Mutating a minibinder against a Bacteroidales glycosyltransferase

A tryptophan on one of the target's helices was the most distinctive residue of the site, part of a hydrophobic surface edged by polar loops. The target was a glycosyltransferase from Bacteroidales, and the binder a helical protein of 66 residues. All structures and binding changes described here were predicted by computer, and none was measured.

Target sequence: MKKVLQVTAGMNRAGAETMIMNIYRHIDRSKIQFDFIVYSDEKQDYEDEITQLGGSVIHVPINRGAAMVKSIAAIRKILKTNGPYCAIHAATLFNCAYAMLASLFIPNLVRIAHSHNTRNTLNNNLLWKIYESLSRLIITLIGQKLIACGEEAGKYLFGNKFAQKGLVLNNAIDINMFYNTNEDAVAHLRAELGITDTTLVIGNVARLEEVKNHAKMIEIARQMKSRQIEFKMLFIGRGDLESKIREDIKRYKLENEVCLLGIRSDVPNLLHTMDVLLMPSHFEGNPVSLIEAQAAGVPCVISSIITDKIDMGLNLVSKVALSSTAEEWVDTILKTSKSIKPTKKQVVISLRNHGYDINETTKLLTDIYLGNR

Starting binder sequence: MRLSLFDKLDIIFFLQIYQEDPSYRAIDRFVRRQGFRSFRDFYDTARRNGFFSDELDELRDFYRRR

Co-folded model of the target and the binder:
Amino acid sequence: MKKVLQVTAGMNRAGAETMIMNIYRHIDRSKIQFDFIVYSDEKQDYEDEITQLGGSVIHVPINRGAAMVKSIAAIRKILKTNGPYCAIHAATLFNCAYAMLASLFIPNLVRIAHSHNTRNTLNNNLLWKIYESLSRLIITLIGQKLIACGEEAGKYLFGNKFAQKGLVLNNAIDINMFYNTNEDAVAHLRAELGITDTTLVIGNVARLEEVKNHAKMIEIARQMKSRQIEFKMLFIGRGDLESKIREDIKRYKLENEVCLLGIRSDVPNLLHTMDVLLMPSHFEGNPVSLIEAQAAGVPCVISSIITDKIDMGLNLVSKVALSSTAEEWVDTILKTSKSIKPTKKQVVISLRNHGYDINETTKLLTDIYLGNR
Amino acid sequence: MRLSLFDKLDIIFFLQIYQEDPSYRAIDRFVRRQGFRSFRDFYDTARRNGFFSDELDELRDFYRRR
């Protein structure tokens, strides 16, 4: 059994951290085990699960003064005292440079830097720009594997070196988790939510934030009600706009149609209650919820600003311009709700070919960690 | 309070961390460990020392949404 040292900002329920947890759940832990460095003295959301899977969370709370030097020293001590490690896998943006420096001259150790963030193009601070430039140089000189969740994230952290020797690693999913239906659980959810065979079910899985455009979803719900369509609209998530959304629901008398469900652990079951997933966002990077919905066979109606890269070629995705009327959005929802559900074979082949099968991702990472790729 | 070059580098280091994993409590702890009375005191001090960045402003906006 070989060990990999993961270096992360934290291990909570953020996107990058959930991605590495999904990898950890599916990797062959008889061959590869993870330890995690986090820069917090707080218990992490994933800490109990990591311990249950046989890994360790190593807390490195760096105090004021010489954070760079303290980071390098702490990581190097862990590499030497908690090892042997076959790889170090850092995902701390430009601070990956300190993990790379800490790992120098440790034998049989693969050095990996991984970008999960898109660039900040408006940074005018000169010291910040120098920090980024020097860090990028260190990362690209010392790092052996340069991984990113997409081309923009790779270009941001690694510059032109990403095009030469970088690897895009999509945020892959457990296809079976989303495709397979727990019929009893779904029936129970439908009963709880007052969903019948004649009810059109629209859902959104997102934080309740301005960028997700719940205001447009409320406009769409108002239009559906005025047309006397029997529907339920499910908002799955939490966020700053919760009070505003509840006020709008009351103002427009949508209490029977629009349901705020909060954060849910049964999202795959909820997806199987939906006729359409709706995402009229102002901006999205690479929204994994659209991949998950397509794996579940759920048609998606999304804003036209969302990248075509999320379309898995299953004839499930319809795009509508944000400038379009609520009536046009409703017409598209009604049309798209009638899409033919793809077979499991179609889903698996498509998601695998687009790099969204977690089992293929874990095979690739295992080869990288062991020095075979 | 005047910020040395190394204080500014520490701020950049921590902003990289919180850009990846923002937390209200982690921000409060960072501010206290840096020797500031409040996030506002930290923010004002950074600006007085010429440290203007979108990341600092995003952190202020995140912190204020509580």

The binder's first helix ran from that tryptophan, Trp128, across the target's Tyr131, Asn95 and Tyr39, while its second helix faced the target's Asp41 and Arg64. Each variant was compared with the baseline, the best design up to that point.

L15Q was predicted to impair binding severely. The binder's Leu15, in the first helix, had rested against the target's Trp128, and with glutamine there the complex could not be modelled reliably. A polar amide was presumably a poor substitute for leucine against the indole ring.

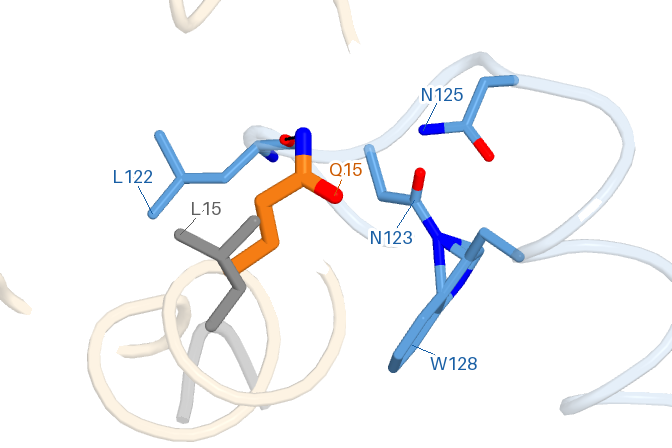
L15Q beside the target's Asn125 and Trp128, with the old side chain gray, the new one orange and target residues blue. Only one of the repeated predictions is pictured each time, with dashes for its possible hydrogen bonds; the text follows the consensus of the predictions, so the two can differ.

With L15E, the modelled interface deteriorated sharply, and no dependable binding arrangement emerged. Glutamate is costly to strip of water, and the target's Trp128 offered no compensating charge. Both substitutions suggested a need for a nonpolar side chain here.

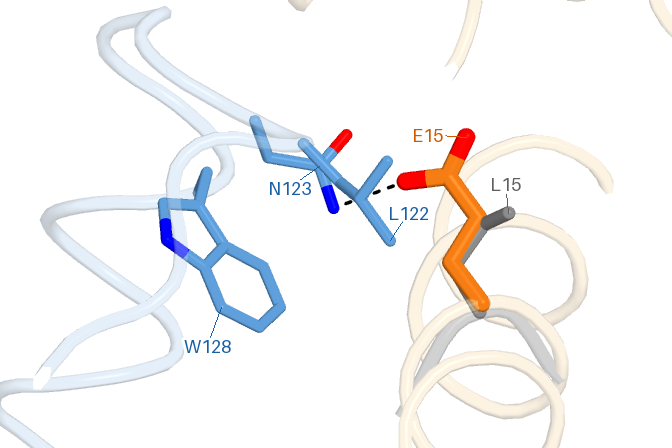
L15E near the target's Leu122, Asn123 and Trp128.

F52P was predicted to improve binding and became the baseline. The binder's Phe52, in a loop, had made no consistent contact, whereas proline lay against the target's Asn123 and Trp128. Proline restricts the backbone and stacks well on aromatic rings, so it may have settled the loop there. Elsewhere, the binder's Ile17 reached the target's Ile62, although binder Arg33 lost its hydrogen bond to target Asn63.

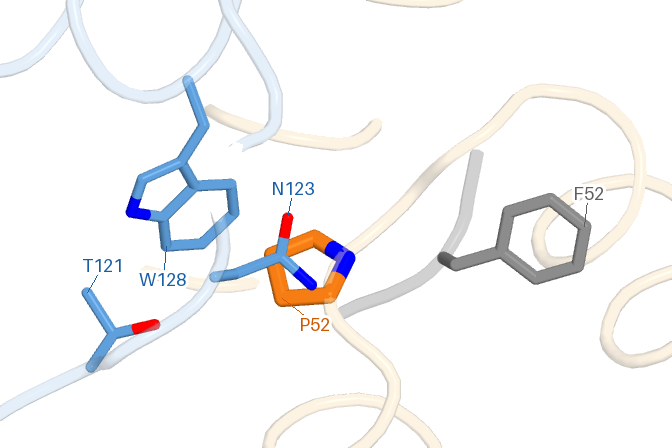
F52P with the target's Thr121, Asn123 and Trp128.

The modelled interface improved with R29S, which was carried forward. In the binder's second helix, Arg29 had formed salt bridges with the target's Asp41 and Glu42, and serine replaced these with a hydrogen bond to Asp41. The binder's Asp7 also paired with target Arg64, and its Gln16 met target Tyr131. The shorter side chain may have let the binder seat better overall.

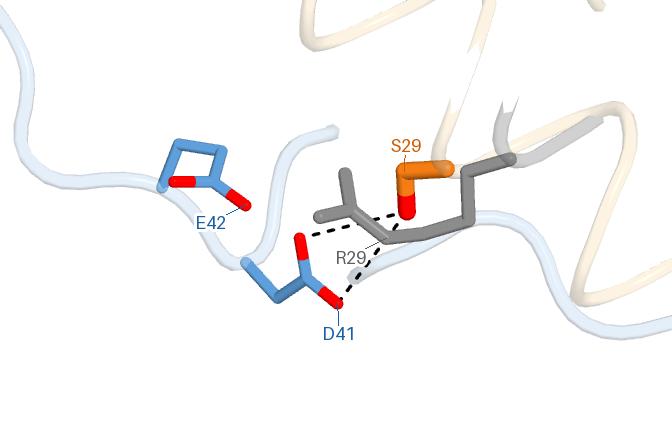
R29S opposite the target's Asp41 and Glu42.

Q19M was predicted to impair binding substantially. Gln19, in the binder's first helix, had touched the target's Leu93 and Arg119, but methionine found no lasting partner. The binder's Ile17 and Phe30 also lost the target's Ile62, suggesting a disturbance beyond the mutated position.

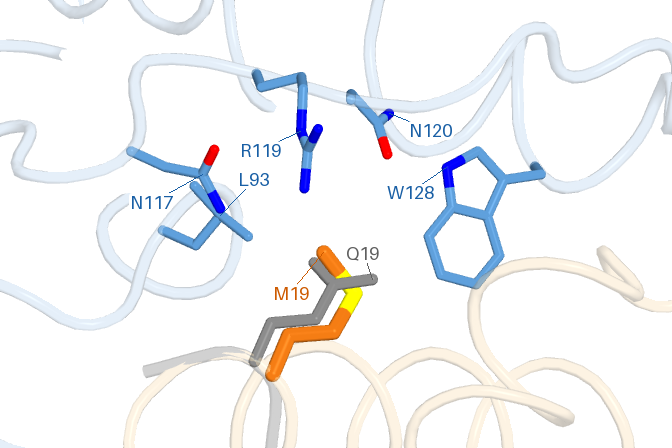
Q19M among the target's Leu93, Asn117, Arg119 and Trp128.

Q16N left predicted binding essentially unchanged and was not kept. The binder's Gln16 had lain against the target's Leu93, Phe94, Asn95 and Tyr131. The shorter asparagine gave up the packing with the aromatic residues but retained the hydrogen bond to the Phe94 backbone, so the amide may have mattered more than its reach.

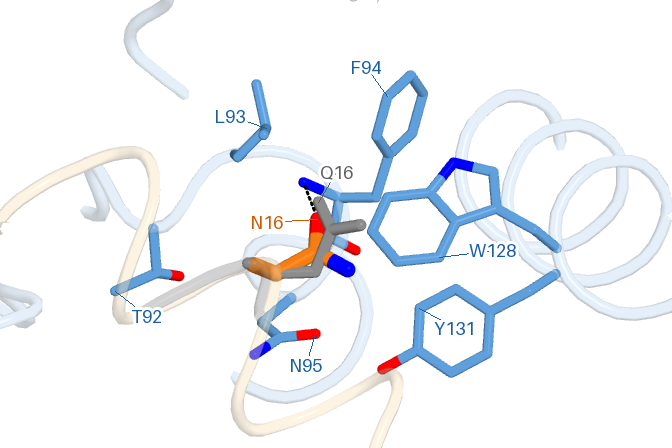
Q16N with the target's Leu93, Phe94, Asn95 and Tyr131.

When D7L, Q16Y and E20Y were combined, the modelled interface deteriorated drastically, leaving no trustworthy placement of the binder. All lay in the first helix, where Asp7 had paired with the target's Arg64, Gln16 had hydrogen-bonded to the target's Phe94 backbone, and Glu20 to the target's Asn117. Lost polar interactions or crowding by the tyrosines could have been responsible, but no single mutation could be blamed.

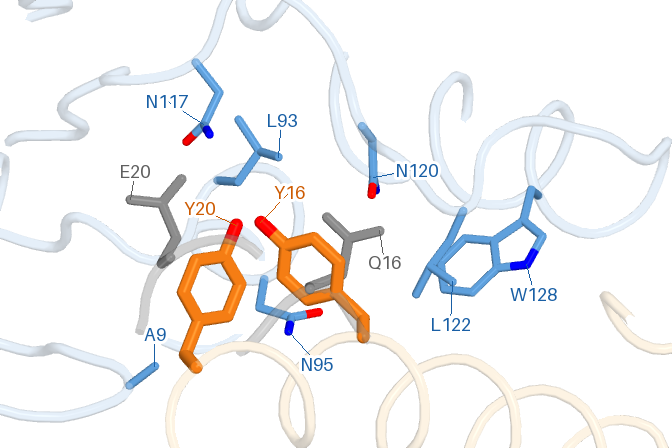
Q16Y and E20Y near the target's Leu93, Asn95, Asn117 and Trp128.

The variant carrying F6Y, F14L and I17F was predicted to impair binding heavily. In the binder's first helix, position 6 lost the target's Ala66 and position 14 its Ile62. Phe17 still touched the target's Ala9, Tyr39 and Thr92, but traded Ile62 for Asn95, and the binder's unchanged Phe13 came away from Tyr39 and Ile62. The close fit here seemed disrupted, though the mutations' effects could not be separated.

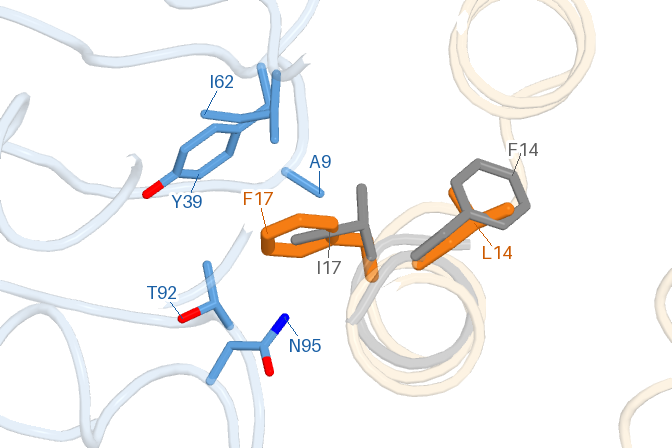
I17F and F14L with the target's Ala9, Tyr39, Ile62, Thr92 and Asn95.

Q34R made the modelled interface deteriorate markedly. Gln34, in the binder's second helix, had leaned on the target's Arg64 and hydrogen-bonded to it through the backbone. Arginine only grazed that loop, and the salt bridge from binder Asp7 to Arg64 disappeared. Repulsion between the arginines was a plausible contributor.

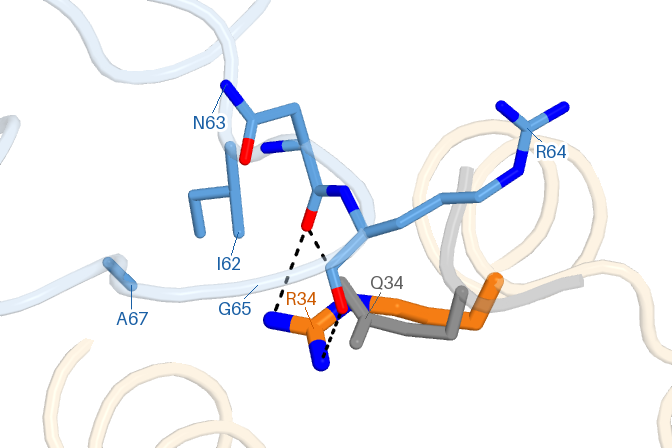
Q34R beside the target's Asn63, Arg64 and Gly65.

For I17A, the prediction was a large impairment of binding. The binder's Ile17 had filled the space among the target's Ala9, Tyr39, Ile62 and Thr92, while alanine merely brushed Ala9 and Asn95. The binder's Phe14 and Phe30 lost Ile62 too, as though the isoleucine had supported a whole hydrophobic cluster.

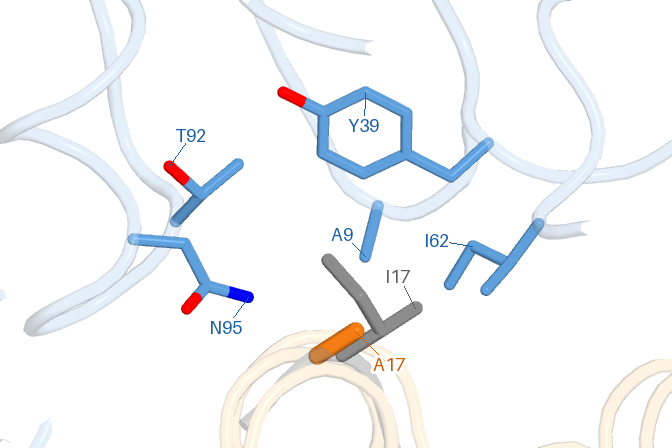
I17A amid the target's Ala9, Tyr39, Ile62 and Thr92.

The modelled interface held about level with M1R, and the baseline stayed as it was. The binder's N-terminal methionine had scarcely reached the target's Arg64. Arginine brought a like charge close, and binder Gln34 lost its backbone hydrogen bond to Arg64, but a flexible terminus could probably accommodate the repulsion.

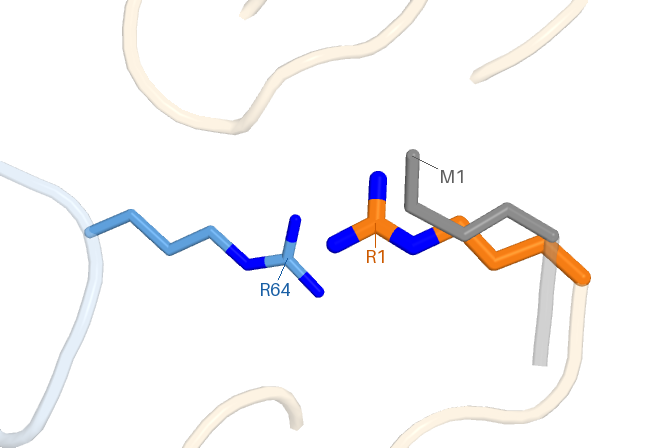
M1R next to the target's Arg64.

Together, M1R, Q19M and F51L were predicted to improve binding, and all were carried forward. The binder's Arg1 again sat near the target's Arg64, and Leu51, in a loop, only skimmed the target's Asn125, as phenylalanine had. This time Met19 kept glutamine's contacts with the target's Leu93 and Arg119 and added Trp128, which binder Gln16 also reached. Fuller coverage of the tryptophan may have helped. Yet Q19M alone had been very damaging, M1R alone neutral, and F51L was never tried alone, so the gain belonged to the combination. The contacts did not reveal why methionine sat differently.

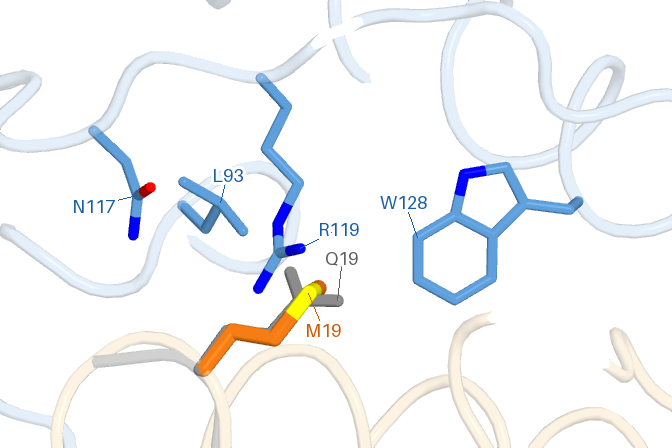
Q19M with the target's Leu93, Asn117, Arg119 and Trp128.

E58D had no appreciable effect on predicted binding and was not retained. Glu58, in the binder's fourth helix, had formed a salt bridge with the target's Arg119, which the shorter aspartate did not maintain. That ion pair apparently contributed little, as is common where water competes for the charges.

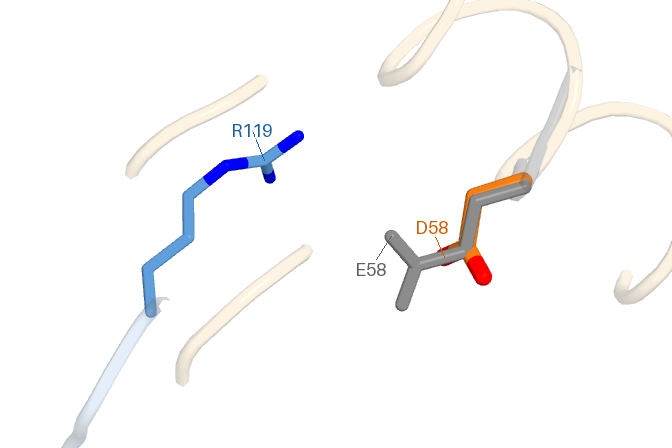
E58D opposite the target's Arg119.

With Q34W, the modelled interface deteriorated. Tryptophan lay against the target's Asn63 and Arg64 but lost the hydrogen bond that Gln34 made in this baseline to the target's Ile62 backbone. The binder's Phe6, Phe14 and Ile17 also shed contacts, despite polar gains elsewhere. Like arginine, tryptophan may have been too large to sit well against this loop.

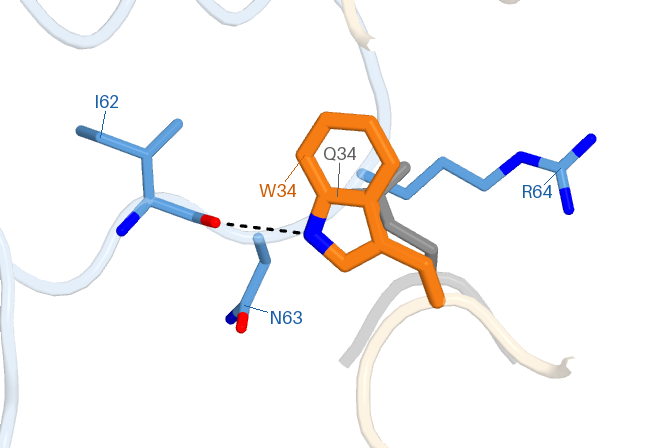
Q34W against the target's Ile62, Asn63 and Arg64.

D21S was predicted to leave binding much the same, so the baseline stood. Asp21, in the loop after the binder's first helix, had hydrogen-bonded to the target's Asn12 while sitting near the like charge of the target's Glu17. Serine touched less of the target but hydrogen-bonded to Glu17 instead, and the loss and relief probably balanced.

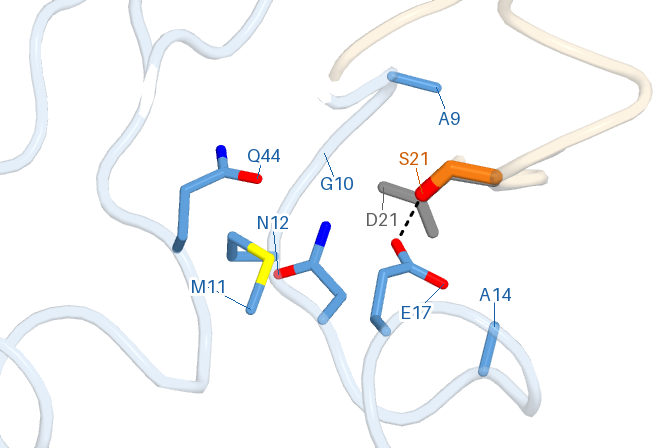
D21S near the target's Ala9, Gly10, Asn12 and Glu17.

The modelled interface deteriorated greatly with L9H, I17V and R65A. In the binder's first helix, His9 gained a hydrogen bond to the target's Tyr98 but lost leucine's contact with Leu127, and the smaller Val17 no longer reached the target's Thr92. In the fourth helix, Ala65 gave up arginine's salt bridge to the target's Asp240. Weaker hydrophobic packing was a likely factor, though each mutation's share remained unknown.

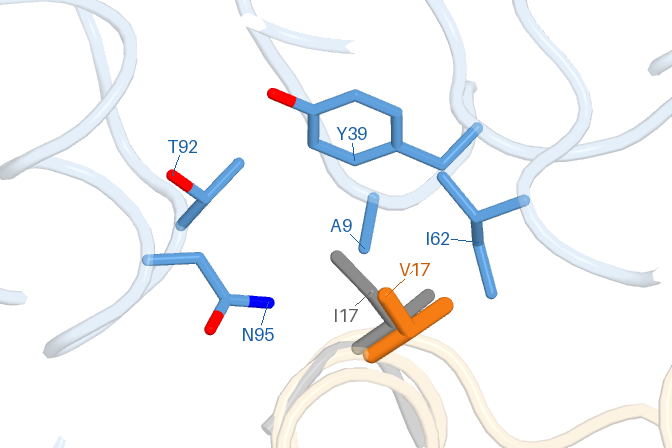
I17V with the target's Ala9, Tyr39, Ile62 and Thr92.

The best design overall carried M1R, Q19M, R29S, F51L and F52P. It was predicted to bind far better than the starting design, with a confidently modelled interface.

Final binder sequence: RRLSLFDKLDIIFFLQIYMEDPSYRAIDSFVRRQGFRSFRDFYDTARRNGLPSDELDELRDFYRRR

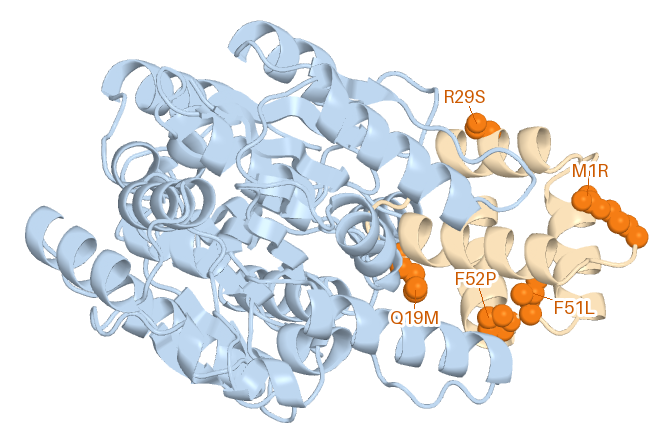
The whole final complex, with the target pale blue, the binder pale orange and side chains that differ from the start as orange spheres.

The predictions favored a binder whose first helix presented a well-fitted hydrophobic face. Leucine at binder position 15 covered the target's Trp128, with proline at 52 alongside, and isoleucine at 17 filled the space by the target's Ala9, Tyr39 and Thr92. The binder's Leu9, Ile12, Phe13 and Phe14 completed that face, and Asp10 hydrogen-bonded to the target's backbone from Gly65 to Ala67, though none was tested individually. Among polar positions, the predictions favored serine over arginine at binder position 29, facing the target's Asp41, and glutamine at 34, beside the target's Arg64. Either amide served at 16, by the target's Phe94 backbone, while 1, 21 and 58 tolerated the changes tried. Methionine at 19 was favored only in company with M1R and F51L. The things to avoid, by these predictions, were a polar or charged side chain at 15, a cavity at 17, and a large side chain at 34, especially a positive one.